The target is a DUF2190 family protein with this sequence: MSVIIQGEQFRSLLFGRGPISKATGTLAATTVPLFTVAGGRVAITSLVGVVTTSITVANSYKLQINPTAGDTSDLVAATDIGTTDTTAGTVLGFDGAPASSIVKGAGGLARPLFLPVGQIEHVSAGTDGAITWYLTYVPYDDGATVAAA

The starting minibinder has this sequence: SNPNDVVLLSPRLATLLFRGFLALVAREGNDYFSARDLREARRIVREAERTGEPLRISYRFLRKIVKWLLVRADRPPFQEFIRQARAQVDAEQ

The predicted pose of the binder on its target:
Amino acid sequence: MSVIIQGEQFRSLLFGRGPISKATGTLAATTVPLFTVAGGRVAITSLVGVVTTSITVANSYKLQINPTAGDTSDLVAATDIGTTDTTAGTVLGFDGAPASSIVKGAGGLARPLFLPVGQIEHVSAGTDGAITWYLTYVPYDDGATVAAA
Amino acid sequence: SNPNDVVLLSPRLATLLFRGFLALVAREGNDYFSARDLREARRIVREAERTGEPLRISYRFLRKIVKWLLVRADRPPFQEFIRQARAQVDAEQ
């Protein structure tokens, strides 16, 4: 039996599902899961942070993929986002694809990030501020999903 | 979504997507689509040019095209195609 798909399902097919969001809460000097990739590989089509509480202390901050099978690897190189204050409302994007650093105010993924089953994590060196991360994704393997961790 | 599902596309969107797809395959090379795939894309364009009715397009075929685009989305011609497709979808929403 054929099912007619229009609107939201077609948009999701081409441009991604979501956005899915995760608020960090107050940053702590540790590694925290942000999103879980389950069911198969995904292509992350956008990934943007919004600072929700100002970051005012030095913070060498990065994102990484921690796959269920295999080694953890960086999605973006650690970038200091706090020695010069990053005020609430600032958008965090990426420089290049896959990003070599976090940039403030603008930026985005130049190409999809292909990720295996596992967790997208942040590593924070600092202990103040907060960020909400937003992503969209397309399943690469049928049935693959991303959800907030 | 069930891989046997169909997607309804307006004639305008179907023309943009499938003419653009065929042009992109011709320009960048074809290492992925069968002759049957290309015949189906050409059939869709011809039908879209003749009818005012929505076209029924295989979800599986669209998924195949999307997967091909995703692994090439860092190349400017593919980025431009994806941008144009998004703009048309948004214009029809």

All structures and binding effects described here are computed predictions, not laboratory measurements.

Q: Does the binder's A85K variant bind the target more tightly than the starting sequence?

A: No, predicted binding is weaker. Binder Ala85, in helix 4, only grazes target Phe15, and with lysine the complex cannot be modelled reliably. A charge may be unwelcome beside that hydrophobic ring.

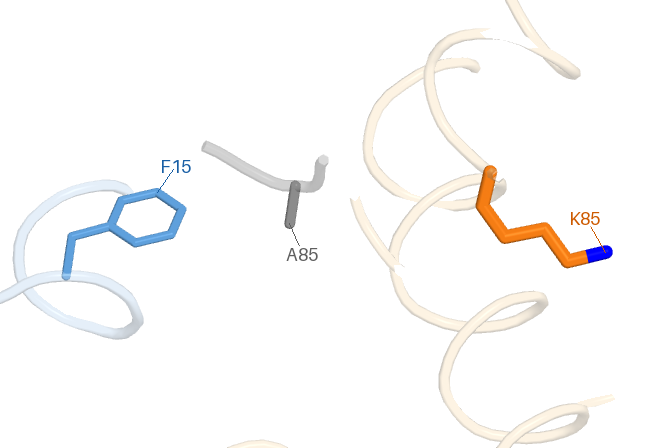
A85K overlaid on the parent's pose near target Phe15, with the old side chain gray, the new one orange and target residues blue. Here and below, any dashes link polar atoms that lie close in one sampled model; some don't hold up in repeat predictions, and the text doesn't count them.

Q: Does L13K push affinity up or down?

A: Neither direction, the prediction suggests, so leucine stays. Binder Leu13, in helix 1, rests against target Phe10, which lysine hardly reaches. Gains elsewhere may compensate: binder Asn4 and Asp5 hydrogen-bond to target Ser2 and Val3, and binder Tyr59 meets target Ile5.

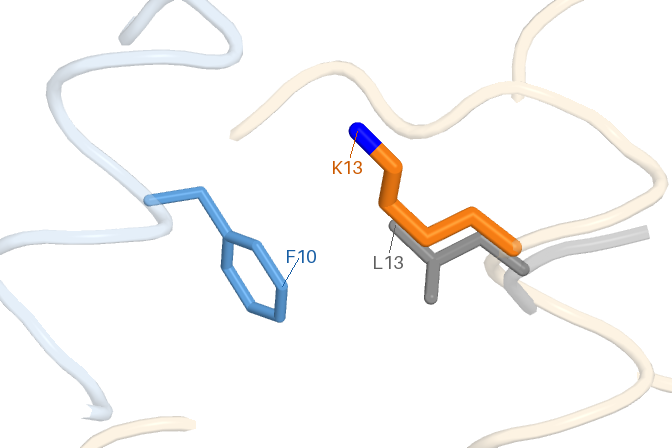
L13K beside target Phe10.

Q: Does D5L weaken the interaction?

A: Yes, it weakens the modelled interaction. Asp5, in a binder loop, has no lasting contact with the target, and the leucine candidate has no dependable binding position. The contacts do not explain this loss.

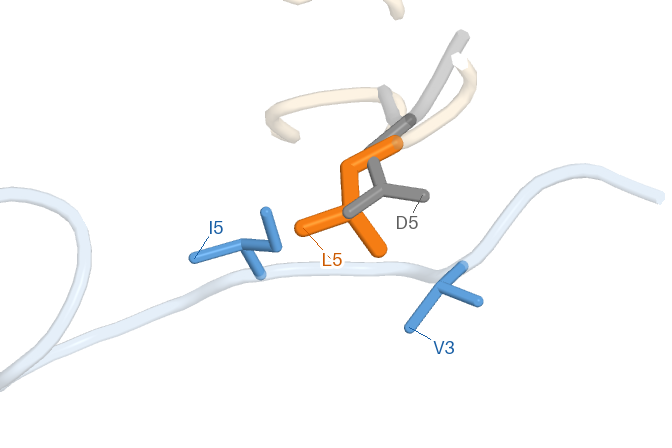
D5L overlaid on the parent's pose, with target Val3 and Ile5.

Q: What's the verdict on I82M?

A: Favourable: predicted binding improves. In binder helix 4, Ile82 just brushes target Phe15, whereas methionine lies against both Leu14 and Phe15. Its longer, flexible side chain probably reaches further across this hydrophobic patch. The candidate becomes the parent sequence, on which further substitutions are made and judged.

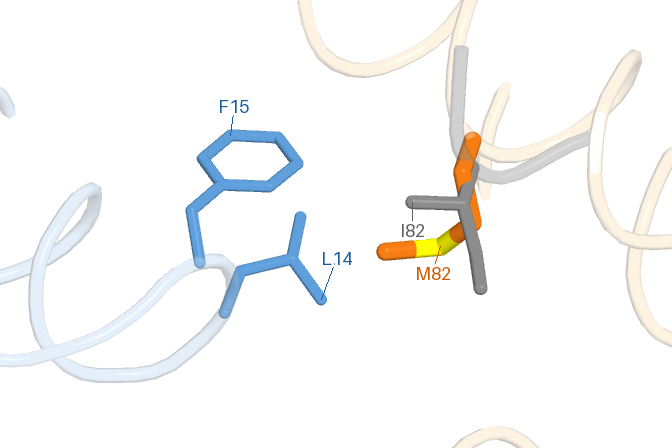
I82M with target Leu14 and Phe15.

Q: Does V89L do anything to binding?

A: Yes, it is predicted to strengthen it, and it is carried forward. At this position in binder helix 4, both residues touch target Phe10, Arg11 and Phe15, but the candidate adds a hydrogen bond from its backbone to Arg11. Leucine's extra carbon may also fill the space better.

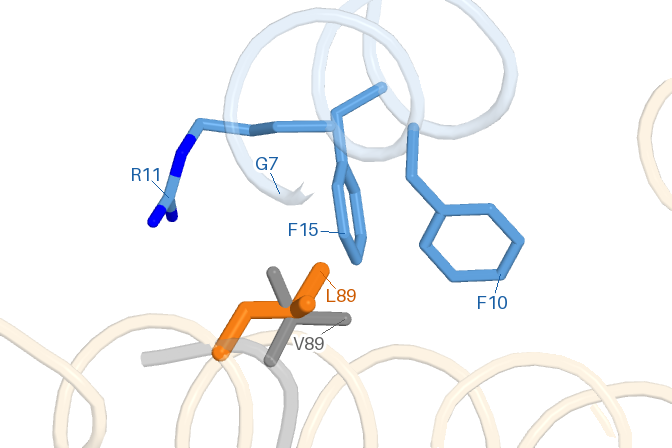
V89L among target Gly7, Phe10, Arg11 and Phe15.

Q: Does the L9H candidate bind more tightly than the parent sequence?

A: No, computed binding is far weaker. Leu9, on the binder's first strand, contacts target Ile5 and Phe10, and histidine leaves the binder's placement uncertain. A polar ring is probably a poor match for these oily neighbours.

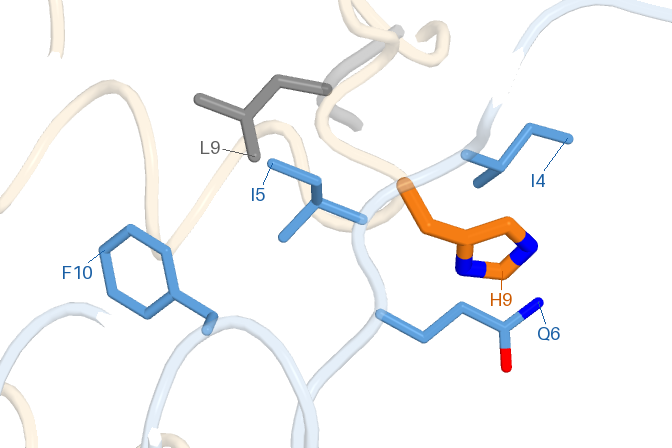
L9H overlaid on the parent's pose, with target Ile4, Ile5, Gln6 and Phe10.

Q: Which way does R63M move affinity?

A: Sharply down, by prediction. Arg63, in binder helix 3, hydrogen-bonds to the backbone of target Pro139 and Tyr140 and forms a salt bridge with Asp142. Methionine can do neither and leans on target Leu13 instead, apparently a poor exchange for that polar network.

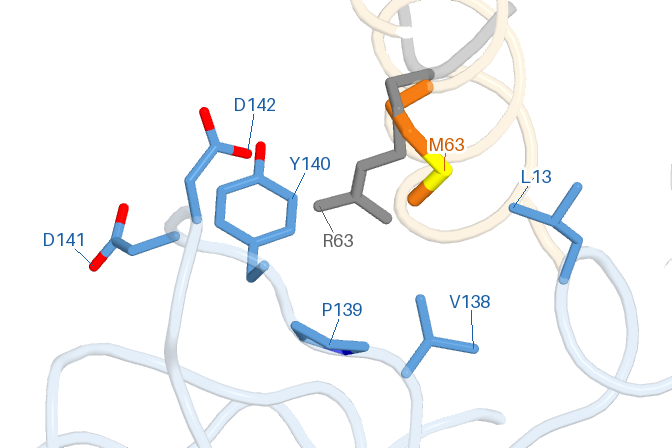
R63M with target Leu13 and the stretch from Val138 to Asp142.

Q: Does A85I weaken the interaction?

A: No, the modelled interaction tightens, and the substitution joins the parent sequence. Binder Ala85 only skims target Leu14 and Phe15, while isoleucine settles against Leu14. Given the earlier lysine result, this position seems to welcome extra bulk if it is nonpolar.

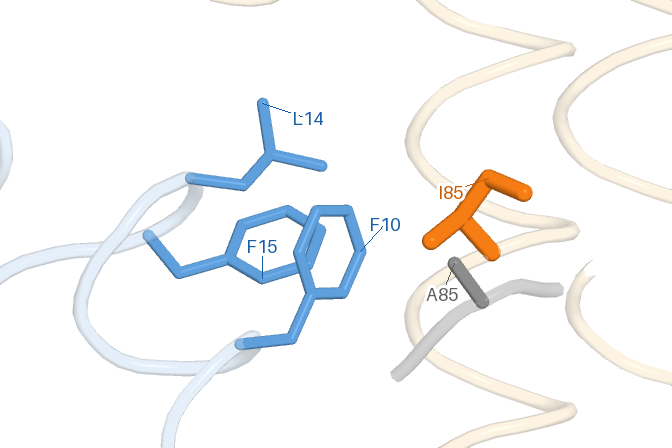
A85I near target Phe10, Leu14 and Phe15.

Q: What's the verdict on K67L?

A: Unfavourable, with much weaker binding expected. Lys67, in binder helix 3, lies along target Tyr140 and hydrogen-bonds to its backbone. The leucine candidate yields no trustworthy model of the complex. Lysine probably suits this spot because it offers both a hydrocarbon stem and a hydrogen-bonding tip, and leucine lacks the tip.

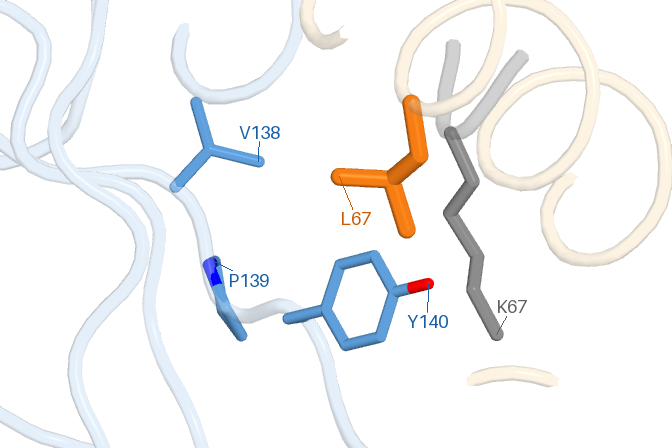
K67L beside target Val138, Pro139 and Tyr140.

Q: Does L17F have any effect on binding?

A: Yes, it strengthens predicted binding, and it is kept. Leu17, in binder helix 1, contacts target Phe10, while phenylalanine spans both Phe10 and Leu14, likely thanks to its broad ring. Elsewhere, binder Val7 picks up contact with target Phe10, and binder Leu70 with target Ala43.

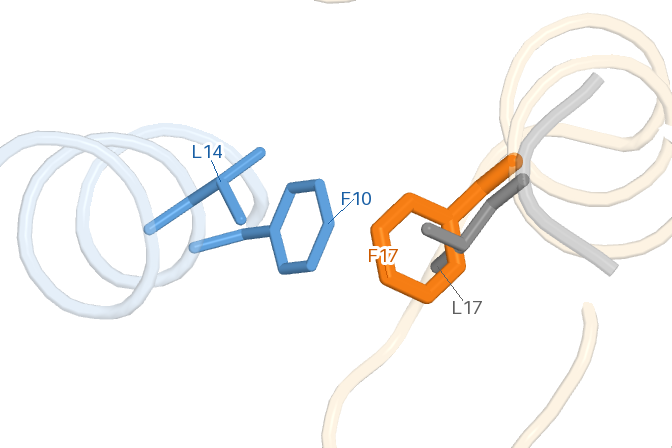
L17F with target Phe10 and Leu14.

Q: Does the I85R candidate hold the target more tightly than the parent sequence?

A: No, its computed hold is weaker. Binder Ile85 sits against target Leu14, whereas arginine makes only glancing contact with Leu14 and Phe15. As with lysine here, a long charged side chain seems ill suited to the hydrophobic surface.

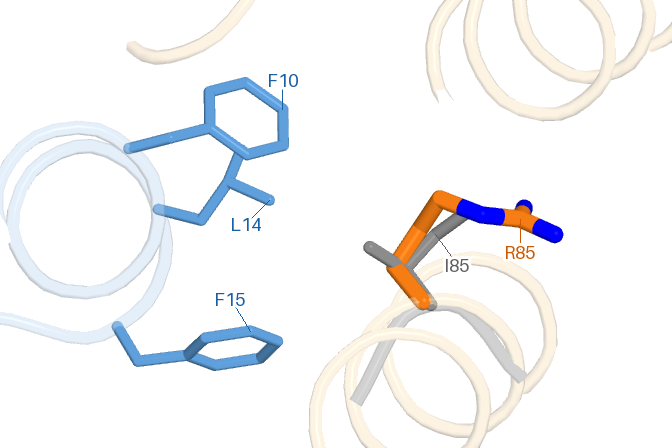
I85R near target Phe10, Leu14 and Phe15.

Q: Does M82K raise or lower affinity?

A: It lowers predicted affinity. Binder Met82 covers target Leu14 and Phe15, but lysine keeps only Phe15. Binder Phe17 also loses target Leu14, although binder Val6 gains target Ile4. Lysine is long and flexible like methionine, so its charge is the likely problem.

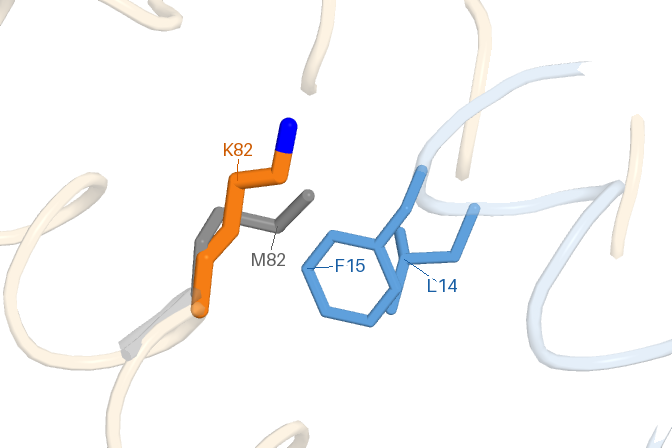
M82K with target Leu14 and Phe15.

Q: Does L9W loosen the interaction?

A: Yes, the modelled interaction weakens. Binder Leu9 touches target Phe10, whereas tryptophan lies along Ile5, Gln6 and Gly7 and hydrogen-bonds to the Ile5 backbone. Binder Val6 and Val7 also gain contacts near the target's N-terminus, but Val7 leaves target Phe10 and binder Leu70 leaves target Ala43. The large ring appears to shift the strand, and the new contacts seem not to repay those lost.

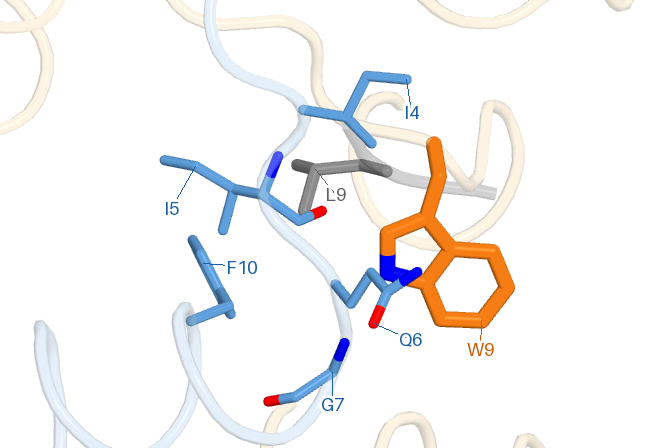
L9W with target Ile4 through Gly7 and Phe10.

Q: How does R86F fare?

A: Unfavourably, with far weaker predicted binding. Arg86, in binder helix 4, contacts target Phe15 and lies near the like charge of target Arg11. Phenylalanine removes that pairing and keeps the Phe15 contact, and binder Asp74 gains a salt bridge to target Arg111. However, binder Leu70, Ile85 and Leu89 lose target Ala43, Leu14 and Phe15, respectively. This wider disruption may outweigh any relief from repulsion.

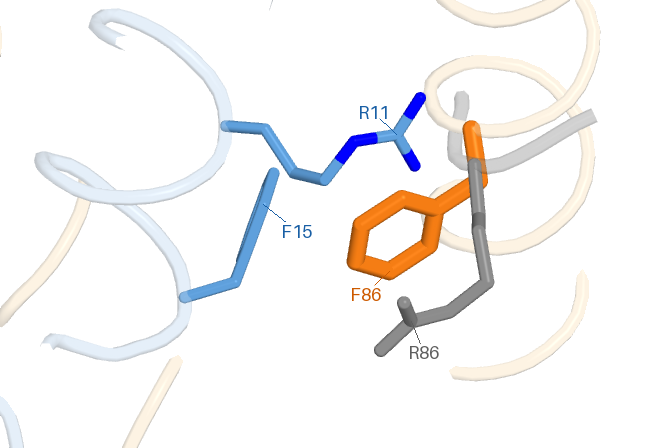
R86F beside target Arg11 and Phe15.

Q: Does Q79W change binding at all?

A: Yes, it is predicted to weaken it greatly. At this position in binder helix 4, neither the parent's glutamine nor tryptophan holds a stable contact with the target. Binder Phe17 does lose target Leu14, suggesting an indirect effect, but the contacts leave the size of the drop unexplained.

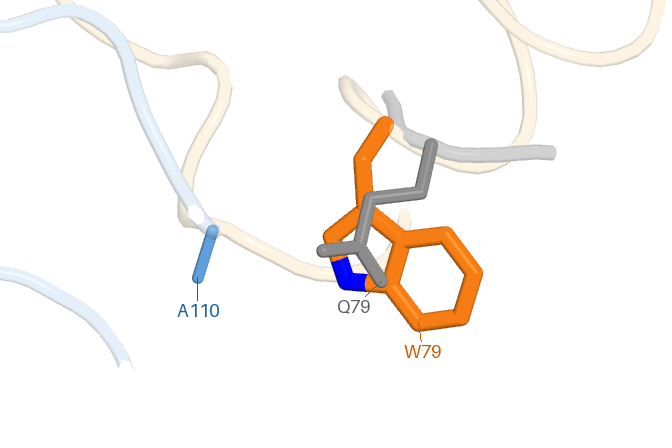
Q79W near target Ala110.

Q: Does the L89M candidate bind more tightly than the parent sequence?

A: No, binding is expected to be weaker. Binder Leu89 and its methionine replacement both meet target Phe10, Arg11 and Phe15, so the contacts do not separate them. Leucine's shape may fit better than either the shorter valine or the more flexible methionine.

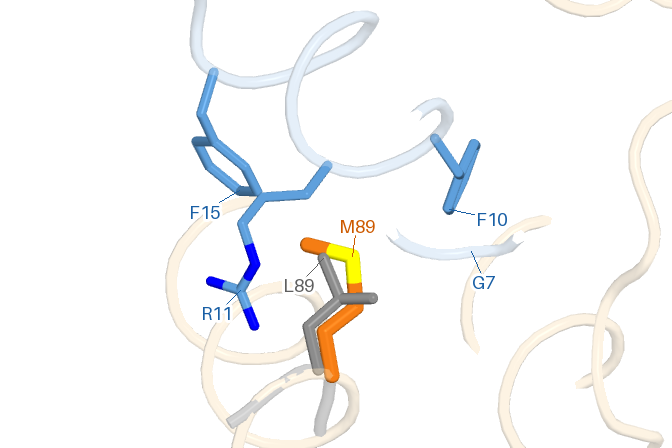
L89M among target Gly7, Phe10, Arg11 and Phe15.

The highest-ranked candidate is L17F+I82M+A85I+V89L, which has a confidently modelled interface and is predicted to bind far better than the start. Its sequence is: SNPNDVVLLSPRLATLFFRGFLALVAREGNDYFSARDLREARRIVREAERTGEPLRISYRFLRKIVKWLLVRADRPPFQEFMRQIRAQLDAEQ

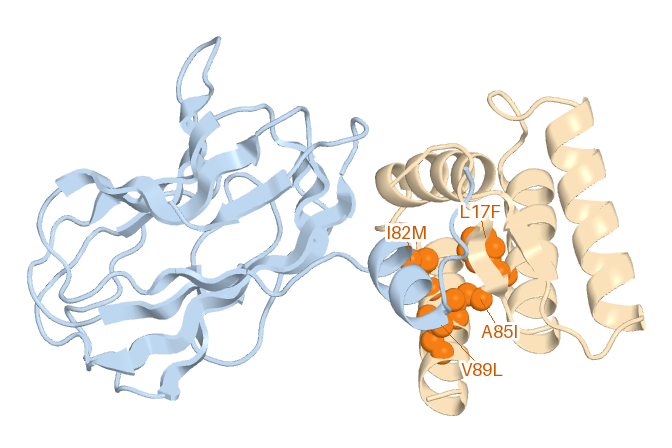
The whole final complex, with the target pale blue, the binder pale orange and the side chains that differ from the start as orange spheres.

Taken together, the predictions favour a binder that closely covers the target's helical patch of Phe10, Leu13, Leu14 and Phe15 with nonpolar side chains. On the binder, that means an aromatic ring at 17, methionine at 82, isoleucine at 85 and leucine at 9 and 89, with Tyr59, Leu62 and Val66 covering target Leu13. Binder Leu70 and Val71 extend the modelled interface toward target Phe114, though neither is varied here.

The predictions also favour polar anchors on the target loop from Pro139 to Asp142, supplied by binder Arg63 and Lys67, and they favour keeping binder Asp5, Gln79 and Arg86, whose value is not obvious from their contacts. Binder position 13 tolerates lysine. The changes to avoid are positive charges at 82 and 85, histidine or tryptophan at 9, methionine in place of Leu89, and hydrophobic replacements for the polar anchors.